Researcher: How does a binder grip a surface where acidic and polar loops, comfortable in water, lie beside exposed aromatic and aliphatic groups? That is the problem at this site on a DUF5615 domain-containing protein from Chloroflexota.

The target sequence is: MAAVTTRLYIALYTDADVNGKLASQIRKHGYDAVSAYEVGNAGFDDGQQIEYAIQQERAILTHNAQDFEPLYEKYWNEGREHWGIIISDQMPIGEMLRRLLRLLDSVDSGEMRNGLRHLGEFK

The starting nanobody is: QLQLVESGGGLVQAGGSLRLSCTASGSTRMMGWFRQGPGKEREFVAVINASDGSTYYVDSVKGRFTISRDNAKNTLYLQMNSLKSEDTAVYYCAAAAIGGRGSFRYWGKGTRVTVSS

The two are predicted to dock like this:
Amino acid sequence: MAAVTTRLYIALYTDADVNGKLASQIRKHGYDAVSAYEVGNAGFDDGQQIEYAIQQERAILTHNAQDFEPLYEKYWNEGREHWGIIISDQMPIGEMLRRLLRLLDSVDSGEMRNGLRHLGEFK
Amino acid sequence: QLQLVESGGGLVQAGGSLRLSCTASGSTRMMGWFRQGPGKEREFVAVINASDGSTYYVDSVKGRFTISRDNAKNTLYLQMNSLKSEDTAVYYCAAAAIGGRGSFRYWGKGTRVTVSS
Repeated sequence: MAAVTTRLYIALYTDADVNGKLASQIRKHGYDAVSAYEVGNAGFDDGQQIEYAIQQERAILTHNAQDFEPLYEKYWNEGREHWGIIISDQMPIGEMLRRLLRLLDSVDSGEMRNGLRHLGEFK
Repeated sequence: QLQLVESGGGLVQAGGSLRLSCTASGSTRMMGWFRQGPGKEREFVAVINASDGSTYYVDSVKGRFTISRDNAKNTLYLQMNSLKSEDTAVYYCAAAAIGGRGSFRYWGKGTRVTVSS
């Protein structure tokens, strides 16, 4: 059973199609985030990206709905766990940051676990 | 199907400069450079996003390399200054196409850069 302190806030992993500066901006606001660029994973395919996020116990943020929505359904159908998938349309980094901070403040890690959310929910 | 063709690699002395080019056969959402040195894994070098022109660089090249793009020509550049022997690698252009979502799916065949001391 996981400890309460490890699940209050989502830990993020940003896919290579997400602006590489976003993770550091999130960290400046006190949340846990890393980017694929920072850990040397920029060249990973989608399967490698989600498996890395799972290993690191992080929700993955991506602009790639076309590939990650089917991955979500596959994992759900197989009973395979993950720490969550967050889909975002392309938008200026400042607006993306604003919406992410709203998400991080209102959705805890338990609610995100095995889930799929769209950043458009947090306008 | 998006195709990427690199050029501009060659032999250059340490401390010298070289400019790589990559021409895309169509419009891209994002383009970048990766490199693979002798006996090493492929590593990220730099990326530029078409939507806002924002860039991101690996720390080892910050201040020495500049990524840029000529949108009219669908051409990506990497200006490499103050070259070091550690920069010796095959340099690959990579891209994400417009209309597709996701990471770098399209790759060039690479252009070799050798930095001699």

Modeller: All structures and changes in binding here are computed, not measured. Numbering runs sequentially along each chain, without an antibody scheme. Initially, the binder's Phe44, Val47 and Tyr56 gather around target Tyr37, while its Arg105 pairs with target Asp46 and Asp67.

Researcher: Does the N49F mutant lose affinity for the target?

Modeller: No, it gains predicted affinity and becomes the current lead. Binder Asn49 has no steady partner, whereas phenylalanine rests against target Val18, Asn19 and Tyr37, probably filling space that the small amide leaves open. Binder Asp52 also gains a hydrogen bond to target Asn19.

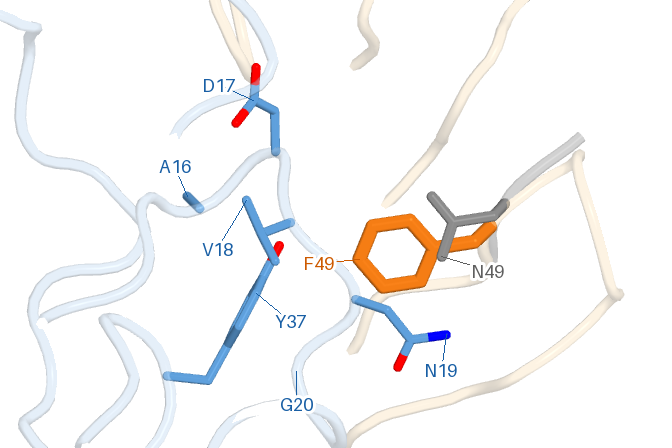
N49F is shown with the old side chain gray, the new one orange and target residues, including Val18, Asn19 and Tyr37, blue. Dashes in these pictures mark polar contacts in a single prediction; the description keeps to bonds found in a majority of the models.

Researcher: Does F49L compromise recognition of the target?

Modeller: Yes, predicted recognition suffers badly, so Phe49 stays. Leucine only grazes the target loop from Ala16 to Asn19 and misses Tyr37, while binder Ser103 loses its hold on that loop. Hydrophobicity alone seems insufficient without the ring's reach and flat face.

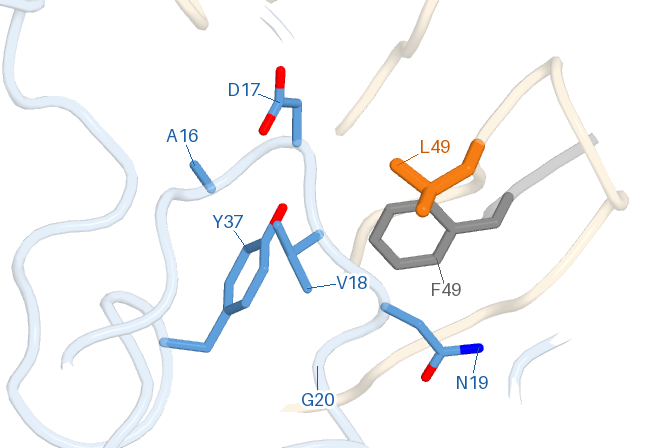
F49L is shown beside target Val18, Asn19 and Tyr37.

Researcher: Following R29T and D52Q, how does the binder compare with the current lead?

Modeller: It is predicted to bind far worse and is set aside. In the lead, Arg29 forms a salt bridge with target Asp17, and Asp52 hydrogen-bonds to target Asn19. The mutant cannot be placed reliably on the target, and either mutation could be responsible.

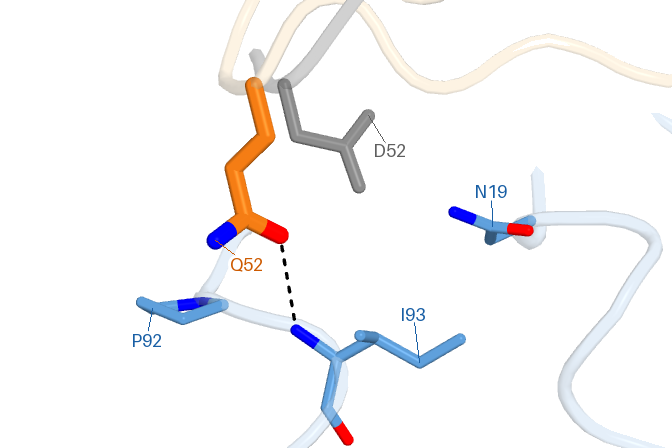
D52Q is shown near target Asn19, Pro92 and Ile93.

Researcher: What verdict would you give F49H with Y56I?

Modeller: Unfavourable; predicted binding goes down, and neither is kept. Of Phe49's target partners, histidine retains Asn19 but loses Val18 and Tyr37. Isoleucine keeps Tyr56's contacts with target Gly20 and Tyr37 and adds Lys21. The smaller, more polar ring at 49 may be the cost, though the two effects cannot be separated.

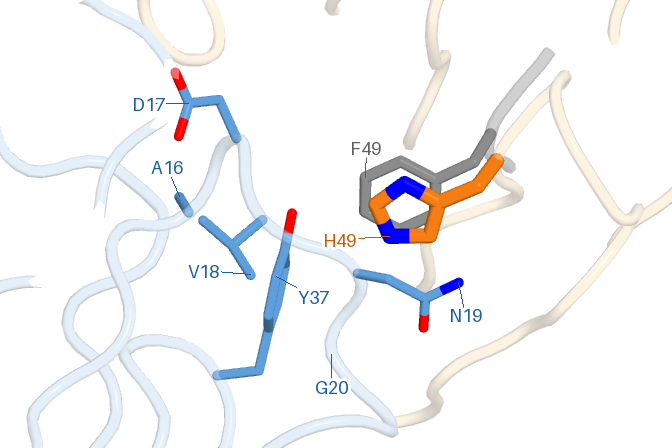
F49H is shown beside target Val18, Asn19 and Tyr37.

Researcher: Should G99Y with S103F be considered a gain-of-binding mutant?

Modeller: No, it loses binding in the model, so the lead stands. Binder Gly99 brushes target Gln66, and tyrosine there finds no lasting partner. Phe103 still lies against target Ala16 and Asp17 but lacks serine's hydrogen bond to the Asp17 backbone. Binder Phe34 also leaves target Ala42 and Gly43, and new polar contacts with target Lys21 apparently do not compensate.

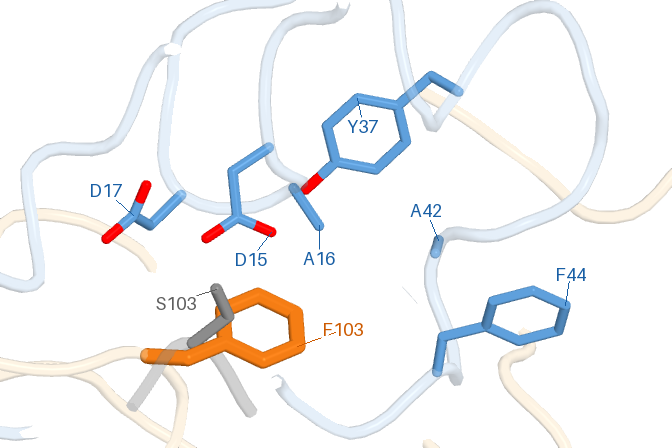
S103F is shown with target Asp15, Ala16 and Asp17.

Researcher: Does Y56R cost the binder affinity?

Modeller: Yes, predicted affinity falls sharply, and Tyr56 stays. Its ring sits against target Gly20 and Tyr37, whereas the arginine mutant has no dependable bound arrangement. A flexible cation may be a poor substitute for that ring, especially near target Lys21.

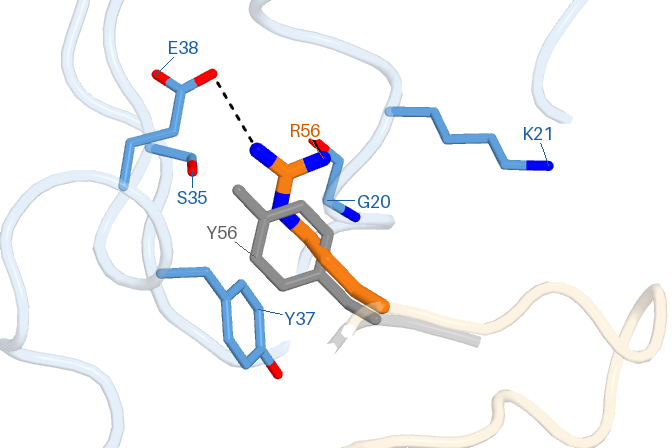
Y56R is shown near target Gly20, Lys21 and Tyr37.

Researcher: Do S51Y and R101S together compromise recognition?

Modeller: No, predicted recognition improves, and both join the current lead. Binder Ser51 has no stable contact, but tyrosine reaches target Gln90 and Met91. At 101, arginine's packing on target Gln66 and Asp67 and its salt bridge to Asp67 give way to a serine hydrogen bond with Asp67. Binder Ser103 lets go of target Ala16 and Asp17. Covering another loop may outweigh those losses, but neither mutation can be credited alone.

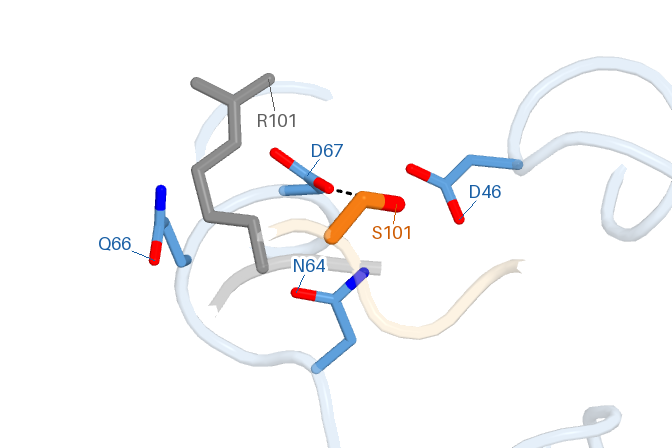
R101S is shown with target Asn64, Gln66 and Asp67.

Researcher: After S103E and F104L, how does binding compare with that lead?

Modeller: It is computed to be much weaker, with no trustworthy complex, and both are dropped. The lead's Ser103 skims target Phe44, Asp45 and Asp46, while its Phe104 leans on target Tyr37 and Ala42. Glutamate could be repelled by the aspartates, and leucine removes an aromatic face.

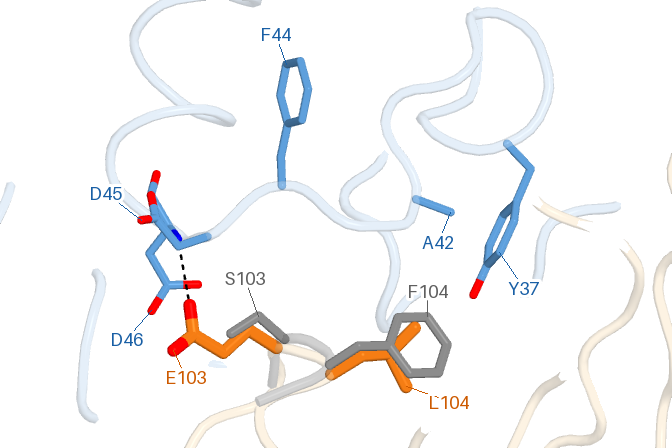
S103E and F104L are shown near target Tyr37, Ala42, Asp45 and Asp46.

Researcher: What is your verdict on Y56E with S103R?

Modeller: Strongly unfavourable; predicted binding drops, and the lead is unchanged. Glu56 keeps tyrosine's partners and adds a salt bridge to target Lys21. Arg103 bridges to target Asp15 and Asp46, where serine makes little contact. However, binder Met30, Phe34 and Ser101 lose contacts with target Ala16, Ala42 and Asp67, respectively. The new charge pairs may not repay that disruption and the cost of shedding water.

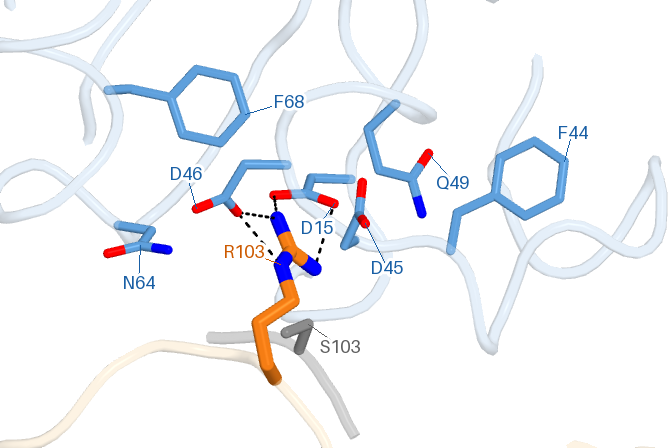
S103R is shown with target Asp15, Asp45 and Asp46.

Researcher: Does S103R paired with F104L count as a gain of binding?

Modeller: No, a large loss is predicted, and the pair is discarded. These mutations replace the lightly engaged Ser103 and the ring lying against target Tyr37 and Ala42. No reliable placement emerges, so contacts cannot tell us which matters more.

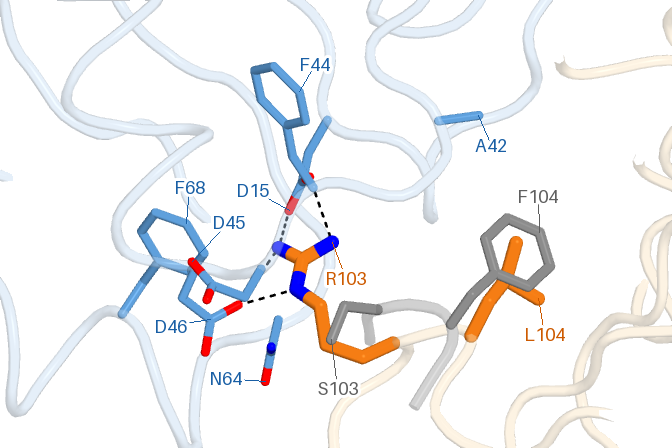
S103R and F104L are shown near target Asp15, Ala42 and Asp46.

Researcher: Does the mutant with F104L alone lose affinity?

Modeller: Yes, much of the predicted affinity is lost, so Phe104 stays. Leucine gives up target Tyr37 and scarcely reaches Ala42, although binder Ser101 gains a hydrogen bond to target Asn64. The ring appears important, and its removal could be enough to explain both earlier pairs containing F104L.

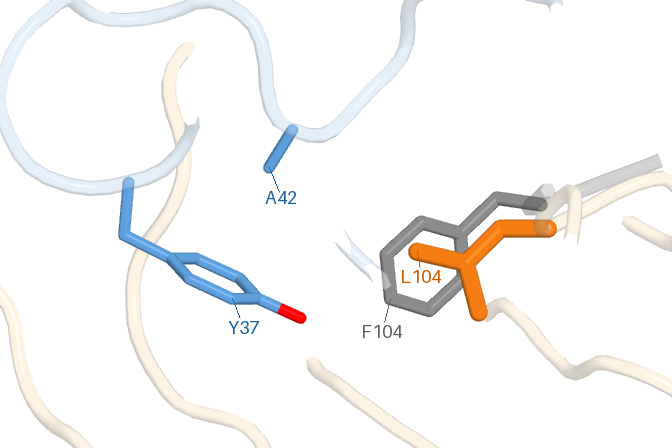
F104L is shown beside target Tyr37 and Ala42.

Researcher: Is recognition compromised by M30T with S103E?

Modeller: Yes, severely in the prediction, and neither is retained. Binder Met30 lies along target Ala16 and Asp17, which the shorter threonine might not reach, and Glu103 again brings negative charge toward target aspartates. Both explanations are tentative, since the mutant has no convincing bound position.

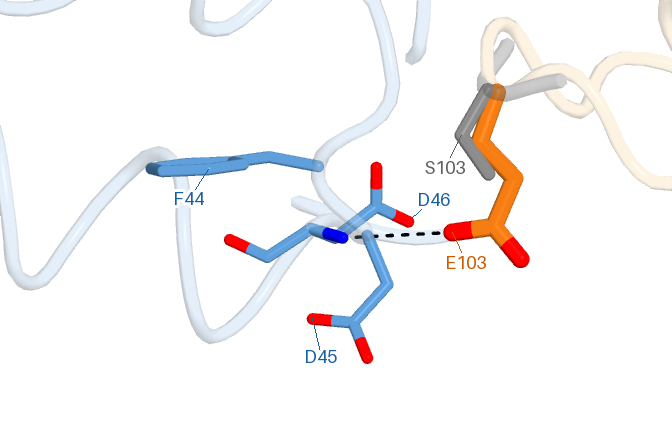
S103E is shown near target Phe44, Asp45 and Asp46.

Researcher: With G99S and F104L, how does the binder stand against the current lead?

Modeller: It is expected to bind far worse, so the lead holds. Ser99, like glycine, only brushes target Gln66, and Leu104 again loses target Tyr37. A new backbone hydrogen bond from binder Gly100 to target Gln66 does not appear to make up for the missing ring.

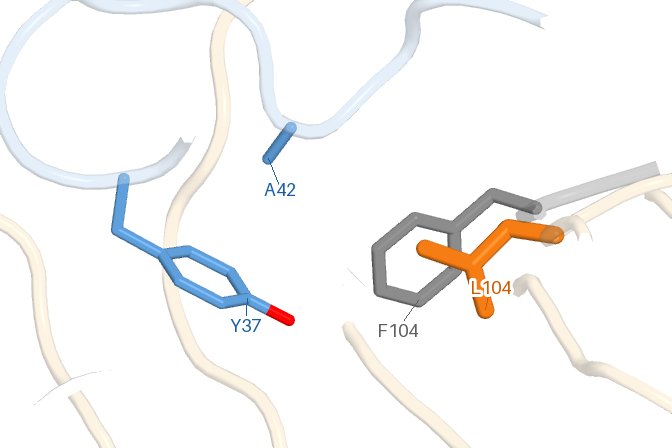
F104L is shown with target Tyr37 and Ala42.

Researcher: How would you judge F49L with S103K?

Modeller: Very unfavourable; modelled binding goes down, and both are left behind. Phe49 spans target Asp17, Val18, Asn19 and Tyr37, but leucine keeps only Asn19. Lys103 adds salt bridges to target Asp15 and Asp46 that serine cannot make. Given the result for F49L alone, lost ring packing is a plausible cause.

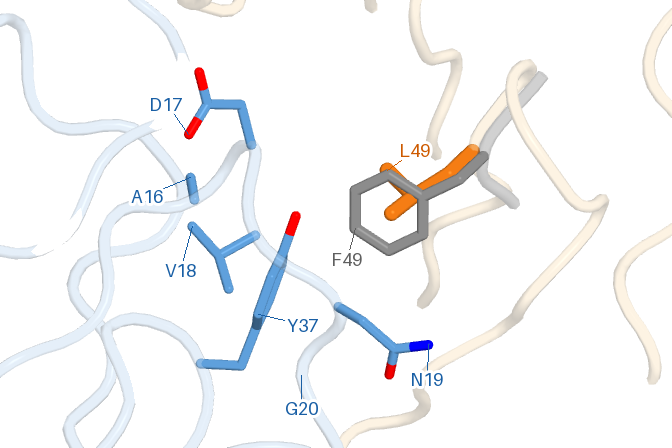
F49L is shown beside target Asp17, Val18, Asn19 and Tyr37.

Researcher: Should S54T be considered a gain-of-binding mutation?

Modeller: No, predicted binding is about level, and the lead keeps Ser54. Serine hydrogen-bonds to target Asn19, whereas threonine hardly meets it, which suggests that this bond contributes little.

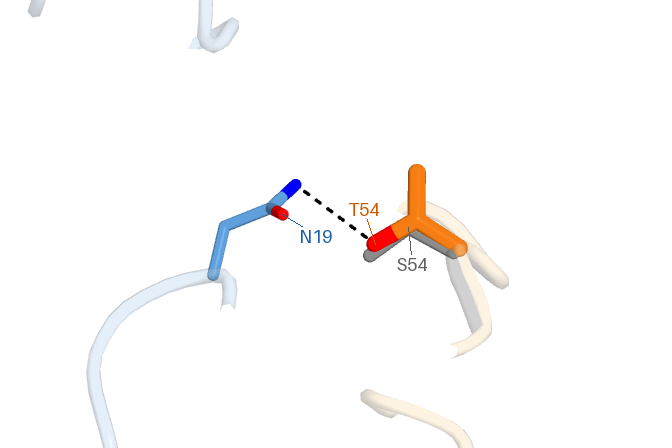
S54T is shown beside target Asn19.

Researcher: Does the mutant carrying S54L and I98D lose affinity?

Modeller: No, it gains predicted affinity and becomes the current lead. Binder position 54 trades its hydrogen bond with target Asn19 for leucine packing against target Ile93, a reasonable hydrophobic match. Neither isoleucine nor aspartate at 98 holds a steady target contact, so any contribution there is unexplained, and the gain belongs to the pair.

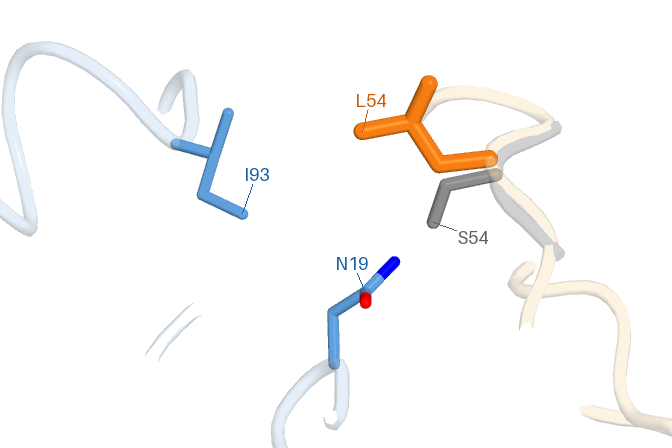
S54L is shown with target Asn19 and Ile93.

Researcher: Which design is best overall?

Modeller: The one carrying N49F, S51Y, S54L, I98D and R101S. It is predicted to bind far better than the start, with a confidently modelled interface.

Its sequence is: QLQLVESGGGLVQAGGSLRLSCTASGSTRMMGWFRQGPGKEREFVAVIFAYDGLTYYVDSVKGRFTISRDNAKNTLYLQMNSLKSEDTAVYYCAAAADGGSGSFRYWGKGTRVTVSS

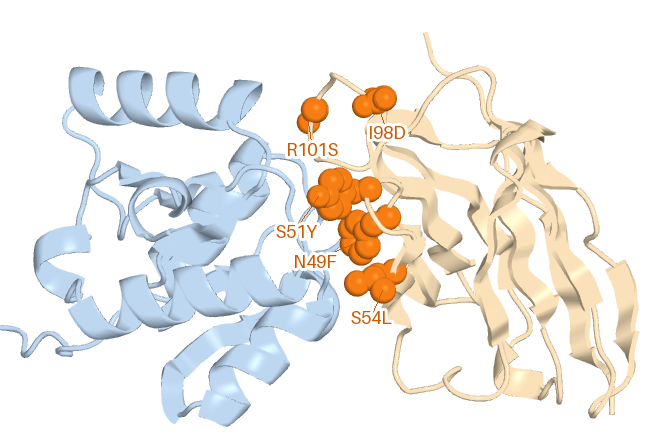
The whole final complex is shown with the target pale blue, the binder pale orange and side chains that differ from the start as orange spheres.

Researcher: What does this target want from a binder?

Modeller: The predictions favour aromatic rings around target Tyr37. Binder Phe49, Tyr56 and Phe104 have the clearest support, since each suffers from a single replacement. The binder's Phe34, Phe44 and Val47 complete the packing across target Tyr37, Ala42 and Gly43. Its Tyr51 and Leu54 extend coverage over target Gln90 to Ile93, though each arrives alongside another mutation.

Around that core, the favoured design meets the target's acids with polar groups: binder Arg29 pairs with Asp17 and Arg105 with Asp46, while Ser101 and Ser103 hydrogen-bond to Asp67 and Asp46, respectively. Binder Met30 covers target Ala16 and Asp17.

The predictions argue against leucine at 49 or 104 and arginine at 56. A small serine is the cautious choice at 103, although its bulky or charged replacements appear only in double mutants. Even on this acidic surface, extra salt bridges are not predicted to rescue a mutant that gives up one of the central rings.